Edits to a minibinder against a TusA family sulfurtransferase

The starting design was a helical minibinder of 78 residues that rested its first two helices against a TusA family sulfurtransferase from Campylobacteraceae. All structures and outcomes described here were computed predictions, not laboratory measurements.

Target sequence: MISVDAIGLSCPEPVIRIKNAIDTGEKEIEIKVSVGAAVENTQRMAKSQGYALVSKEESNGVVTLRFEKP

Starting binder sequence: MSKQDYFDFAEDLFKEAFKESGGSKRIFLTMAAKIVLLLYTMMKEDPDMSDEEADELITFIARDPITLYVRLIDELNQ

Co-folded model of the target and the binder:
């Protein structure tokens, strides 16, 4: 699993960072983003690349998303 | 992804970039350039997209970052 820190980053950096993680070929990806549009936009990126959201947890203004590619 | 999927993703990303830029042209155009590059990279890697289709679509998406900025500023003033 690869873990990505995108907390506090402005558009489009969170999407770029999950794309870079996807490009490594890892089947399991975790990304942390600040609450806001990055939550939806990183999910759209992951879905476009064949990943499924397996968990979404929010704590203290940070959303942790976990994705898996079947 | 379909051509419409790319266009819709671009529009959402540009709108969010404008919002986060606080209306600053310099900041918005910096973000927009990154969005265009990201989307073009995705298109060139997309097995459903030929090189010709990718070049055509990205030209359409990237055509008017400044015109898009002006439109969004106008929407704020409504």
């Amino acid at each position: 699993m690869i873990s990505v820190d995108a907390i506090g980053l402005s558009c489009p950096e969170p999407v770029i960072r999950i794309k870079n993680a996807i490009d490594t070929g890892e089947k399991e990806i975790e990304i942390k983003v600040s609450v806001g549009a990055a939550v939806e936009n990183t999910q759209r990126m992951a879905k476009s690349q064949g990943y499924a959201l397996v968990s979404k947890e929010e704590s203290n203004g940070v959303v942790t998303l976990r994705f898996e590619k079947p | 992804m379909s051509k419409q999927d790319y266009f819709d993703f671009a529009e959402d990303l540009f709108k969010e970039a404008f919002k986060e830029s606080g209306g600053s042209k310099r900041i918005f155009l910096t973000m927009a350039a990154k969005i265009v590059l990201l989307l073009y990279t995705m298109m060139k890697e997309d097995p459903d997209m030929s090189d010709e289709e990718a070049d055509e679509l990205i030209t359409f998406i990237a055509r008017d970052p400044i015109t898009l900025y002006v439109r969004l500023i106008d929407e704020l003033n409504q």

On binder helix 1, Phe9, Leu13, Glu16 and Glu20 lay across target Ser10, Cys11, Ala37, Asn41 and Arg44, and Asp12 formed a salt bridge with that arginine. On binder helix 2, Lys34 and Ile35 met target Pro12, while Leu38 and Met42 covered target Val15, Ile16, Lys19 and Met45. Further salt bridges joined binder Lys34 to target Glu13 and binder Glu45 to target Lys19.

Trial 1. Asp12Glu lengthened the acidic side chain paired with target Arg44. The prediction was essentially unchanged, and the starting design remained the current lead. Glu12 only grazed target Asn41 and Arg44, suggesting that a nearby negative charge could serve without a steady salt bridge.

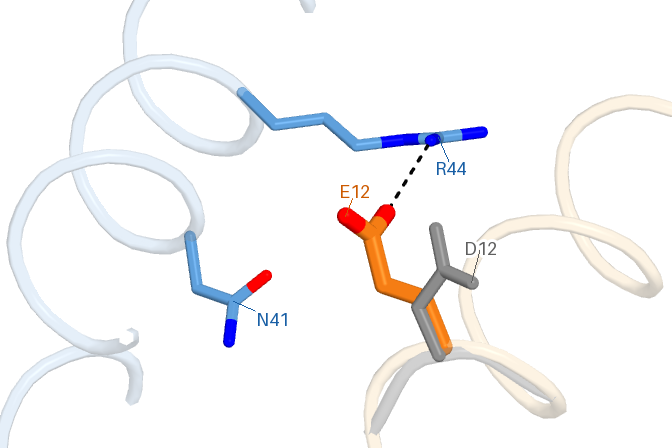
Asp12Glu beside target Asn41 and Arg44, with the old side chain in gray, the new one in orange and target residues in blue. In every panel, a dashed line is a polar contact in that particular model; the description keeps to bonds found in a majority of the models.

Trial 2. Lys34Gly/Glu45Asp/Pro65Phe removed the lysine that met target Pro12 and Glu13, shortened the partner of target Lys19, and replaced a helix 3 proline without lasting target contact. The result was a predicted loss, and the edits were dropped. Gly34 merely brushed target Pro12 and Ile16, as Asp45 did target Lys19. Losing both salt bridges was a plausible cause, though glycine may also have loosened helix 2.

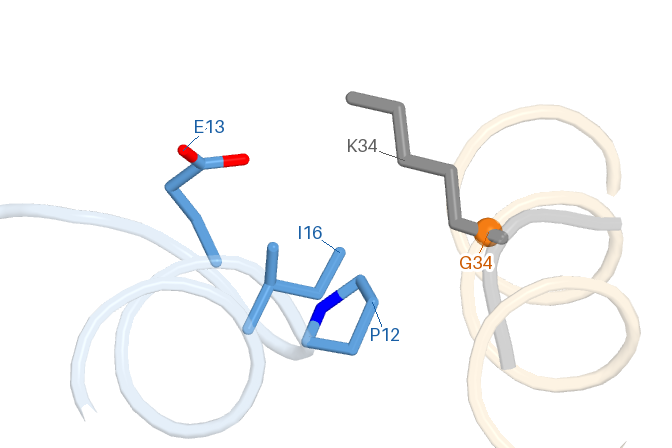
Lys34Gly with target Pro12, Glu13 and Ile16.

Trial 3. Asp5Glu/Met31Gln altered an aspartate with no stable target contact and a methionine that skimmed the target loop from Ser10 to Pro12. By the model, this variant was more likely to bind, and it became the current lead. Gln31 hydrogen-bonded to the backbone of target Cys11, and Glu5 lightly touched target Arg44. An amide may suit exposed backbone better than methionine does, although neither edit was tested alone.

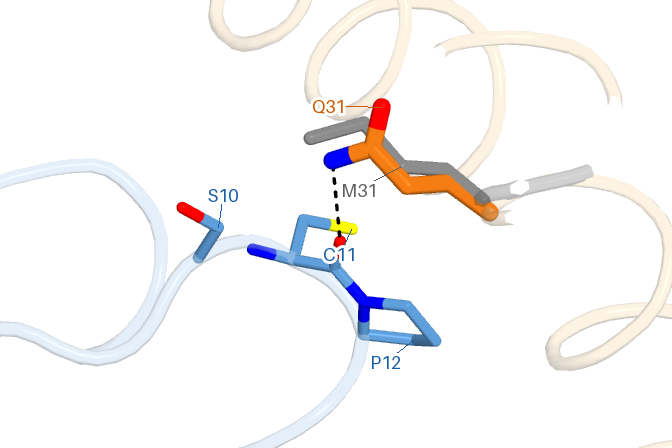
Met31Gln with target Ser10, Cys11 and Pro12.

Trial 4. Glu16Asp/Ile35Leu shortened the glutamate lying against target Cys11 and Ala37 and reshaped the side chain on target Pro12. A large predicted loss followed, so neither edit was kept. Leu35 still met the proline, while Asp16 kept target Ala37 but left Cys11 and hydrogen-bonded to Asn41. Binder Asp12 gained packing against target Arg44, but binder Leu13 and Gln31 lost their contacts with target Cys11. A poorer hold on that loop probably contributed.

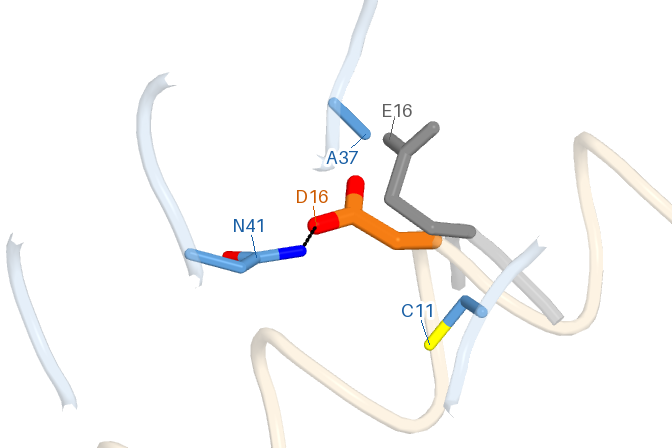
Glu16Asp with target Cys11, Ala37 and Asn41.

Trial 5. Ala10Gly/Lys19Leu/Pro65Phe changed three binder residues, none in consistent contact with the target. Together they gave a predicted gain and were carried forward. The new residues also stayed off the target, but binder Phe9 now reached target Val15, and binder Asp12 packed against target Arg44. Helix 1 may have settled differently, though the contacts did not reveal which edit mattered.

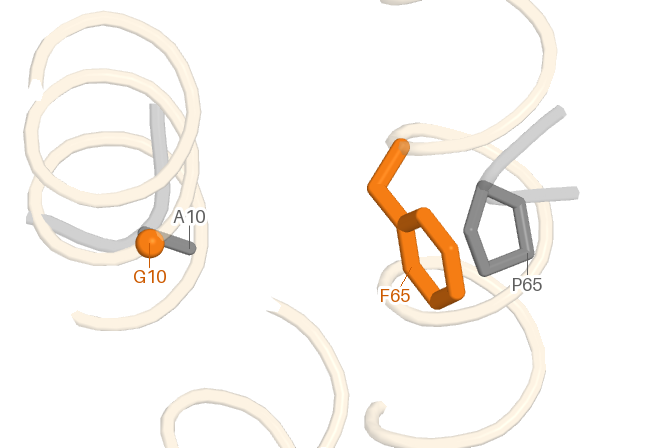
Ala10Gly and Pro65Phe, with no target residue close enough to be drawn.

Trial 6. Leu13Val/Met42Tyr placed a smaller residue where leucine touched target Cys11 and Asn41, and an aromatic ring where methionine touched target Met45. The model rated the variant far less likely to bind, and the current lead stood. No reliable binding arrangement emerged. Valine's shorter reach and weaker helix preference, tyrosine's bulk, or both could have been responsible.

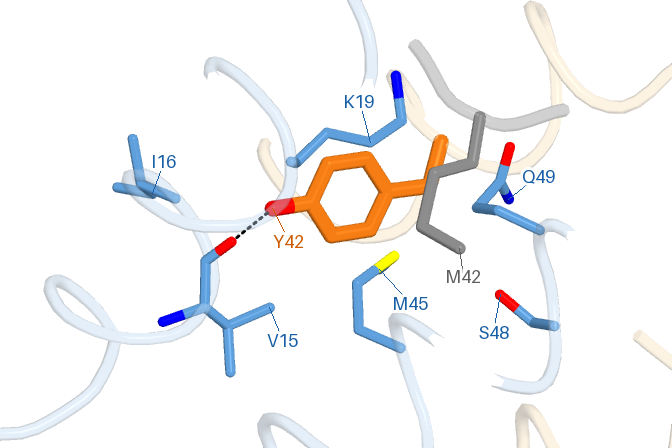
Met42Tyr with target Val15, Ile16, Lys19, Met45, Ser48 and Gln49.

Trial 7. Glu16Gln neutralized the side chain resting on target Cys11 and Ala37. Predicted binding stayed about level, and the edit was not adopted. Gln16 made the same two contacts, implying that reach mattered more here than charge.

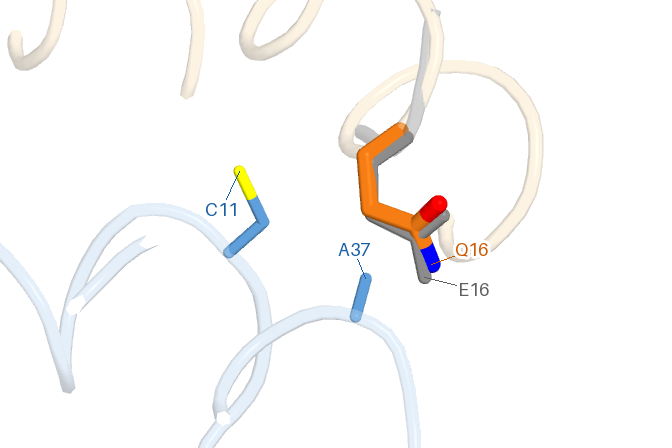
Glu16Gln with target Cys11 and Ala37.

Trial 8. Ala17Thr/Ile35His enlarged an alanine at the fringe of target Cys11 and replaced the isoleucine on target Pro12. This pair brought a large predicted loss and was discarded. The binder could no longer be placed with confidence. Threonine may have crowded the loop, or the polar histidine may have been a poor partner for the nonpolar proline ring.

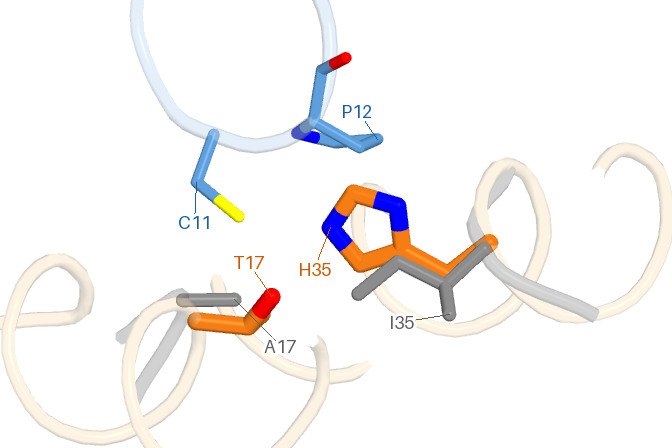
Ala17Thr/Ile35His laid onto the earlier design's pose, with target Cys11 and Pro12.

Trial 9. Asp12Ser removed the carboxylate from a residue that lay against target Arg44 and formed a salt bridge with it. Binding became less likely, by the model, so aspartate stayed. Ser12 hydrogen-bonded to target Asn41 instead. Since glutamate had been tolerated, the missing negative charge near the arginine was the likely cost.

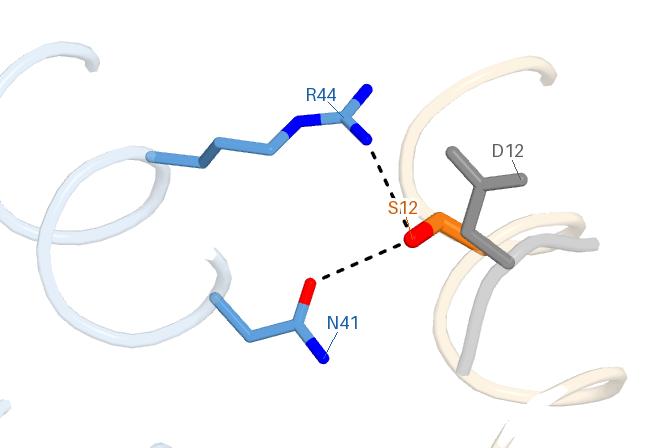
Asp12Ser with target Asn41 and Arg44.

Trial 10. Leu13His put a polar ring in place of the leucine touching target Cys11 and Asn41. The predicted loss was large, and leucine was retained. His13 kept only target Asn41, to which binder Glu16 now hydrogen-bonded. Binder Phe9, Asp12 and Leu38 lost packing against target Asn41, Arg44 and Val15, respectively. Leucine's particular nonpolar shape therefore appeared to help seat both helices, consistent with trial 6.

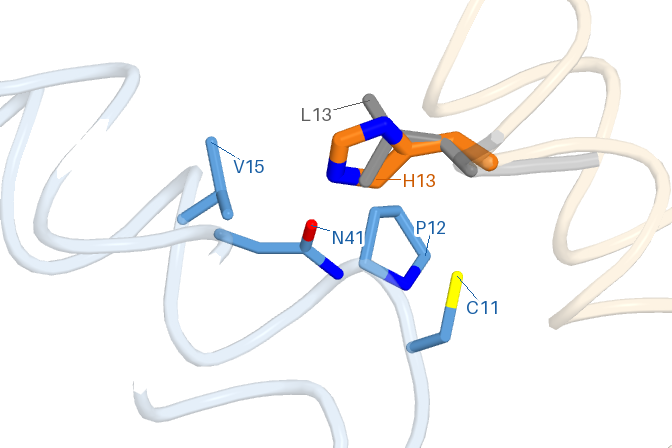
Leu13His with target Cys11, Pro12, Val15 and Asn41.

Trial 11. Glu11Arg reversed the charge of a helix 1 residue that had no persistent target contact. It produced a predicted gain and joined the current lead. Arg11 likewise made no lasting contact; elsewhere, binder Met42 regained target Lys19, and binder Glu20 lost its packing against target Cys11. These shifts did not clearly explain the gain, although a positive charge might have eased repulsion within the acidic helix.

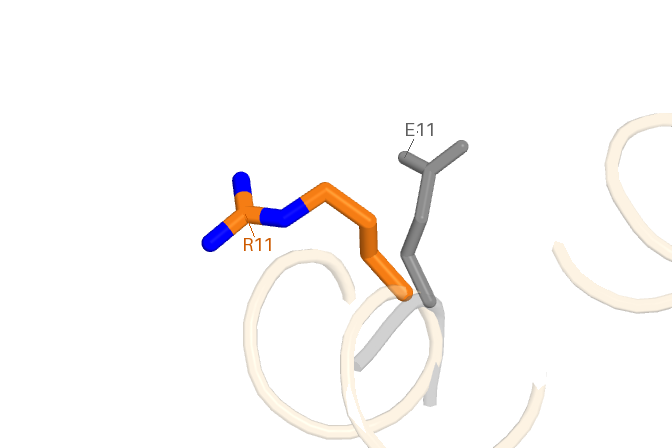
Glu11Arg, with no target residue close enough to be drawn.

Trial 12. Glu20Gln substituted an amide for the acid that touched target Ser10 and hydrogen-bonded to the backbone of target Cys11. The model saw little difference, and the current lead was unchanged. Gln20 preserved both interactions, so the position seemed to need a hydrogen-bonding group more than a charge.

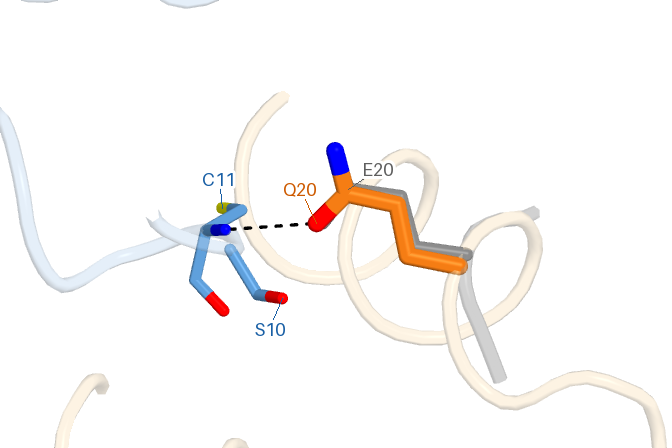
Glu20Gln with target Ser10 and Cys11.

Trial 13. Met42Asp introduced a short acid where methionine lay across target Lys19 and Met45. By the model, the variant was much less likely to bind, and it was set aside. Asp42 lost target Met45, although it formed a salt bridge with target Lys19 and a hydrogen bond to target Gln49, and binder Glu20 again packed against target Cys11. The new polar contacts apparently could not repay the loss of nonpolar packing and the cost of partly burying a charge.

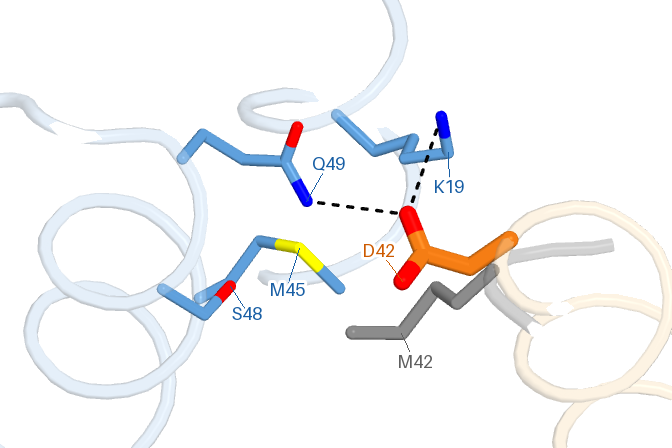
Met42Asp with target Lys19, Met45, Ser48 and Gln49.

Trial 14. Glu16Leu/Gln31His replaced the glutamate on target Cys11 and Ala37 and the glutamine that engaged target Pro12 and the Cys11 backbone. The outcome was a predicted loss, and both edits were left behind. Each new residue kept its predecessor's contacts, while binder Lys34 gained target Ile16 and binder Met42 lost target Lys19. Such modest differences offered no clear explanation.

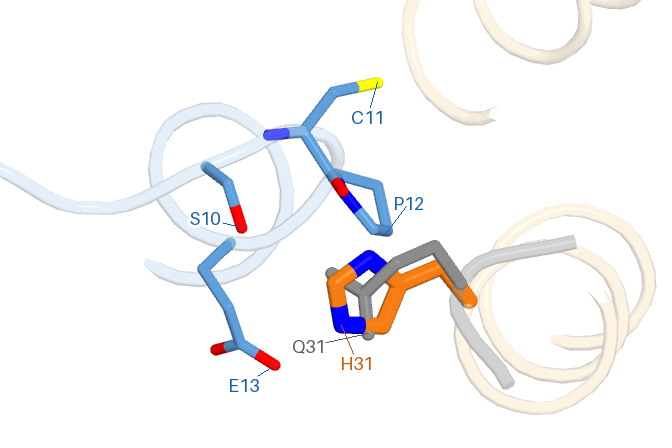
Gln31His with target Ser10, Cys11, Pro12 and Glu13.

Trial 15. Phe9Glu/Leu13Ile/Glu20Asp changed the phenylalanine on target Val15, Asn41 and Arg44, the leucine on target Cys11 and Asn41, and the glutamate at target Ser10 and Cys11. A large predicted loss left the current lead in place. The binder's position became uncertain. Removing the aromatic surface, moving the branch point at position 13 and shortening a hydrogen-bonding side chain could each have contributed.

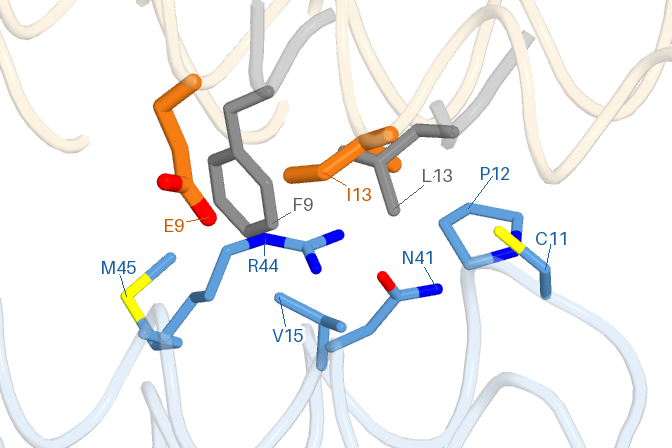
Phe9Glu and Leu13Ile with target Cys11, Pro12, Val15, Asn41, Arg44 and Met45.

Trial 16. Glu16Met/Met42Leu exchanged the glutamate on target Cys11 and Ala37 and the methionine on target Lys19 and Met45. The model judged this variant less likely to bind, and it was not kept. Both positions retained their partners, while contact with target Ile16 passed from binder Leu38 to binder Lys34. As in trial 14, a nonpolar residue at position 16 accompanied a loss, hinting at a preference for a polar tip, but the branched Leu42 may equally have fitted less well.

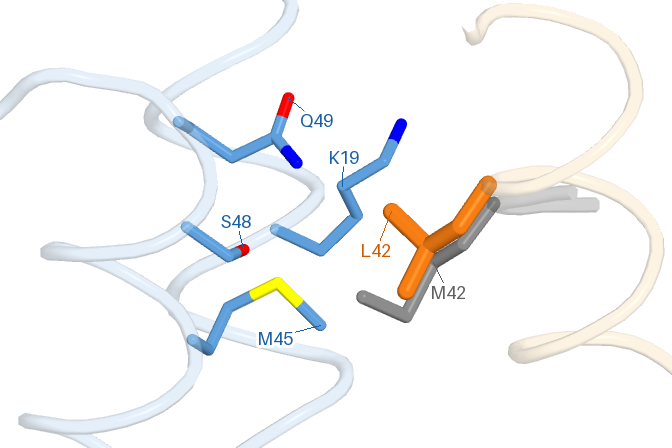
Met42Leu with target Lys19, Met45, Ser48 and Gln49.

The best design came from trial 11 and carried Asp5Glu/Ala10Gly/Glu11Arg/Lys19Leu/Met31Gln/Pro65Phe. It showed a large predicted gain over the start, with a confidently modelled interface.

Final binder sequence: MSKQEYFDFGRDLFKEAFLESGGSKRIFLTQAAKIVLLLYTMMKEDPDMSDEEADELITFIARDFITLYVRLIDELNQ

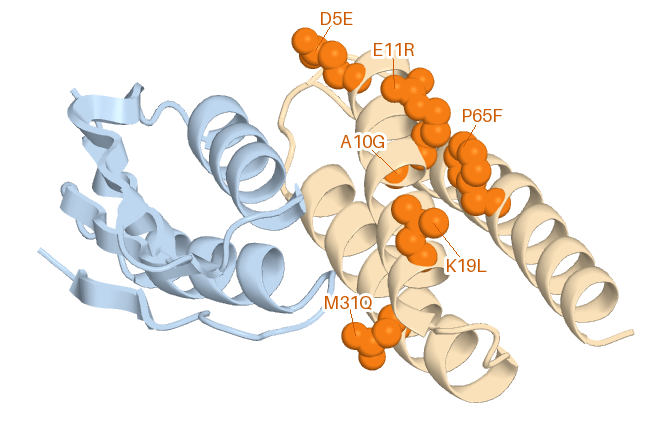
The final complex, with the target in pale blue, the binder in pale orange and side chains that differ from the start as orange spheres.

Overall, the predictions favored a binder that enclosed the target loop from Ser10 to Pro12. Binder Leu13 and Ile35 supplied nonpolar packing, and long polar side chains surrounded them: glutamate or glutamine at positions 16 and 20, and glutamine at 31, with the last two positions bonding to the target Cys11 backbone. On the neighboring target helices, the favored design placed an aromatic ring at binder position 9, an acid at 12 near target Arg44, and nonpolar Leu38 and Met42 over target Met45. It also kept the salt bridges from binder Lys34 and Glu45 to target Glu13 and Lys19.

The clearest things to avoid, by the model, were histidine at binder position 13, aspartate at 42 even though it added polar contacts, and loss of the acid at 12. Shortening positions 16, 20, 34 or 45 and replacing Phe9 or Ile35 were also disfavored, though only in combined edits. Some predicted gains came from residues outside the interface, with the central side chains left intact.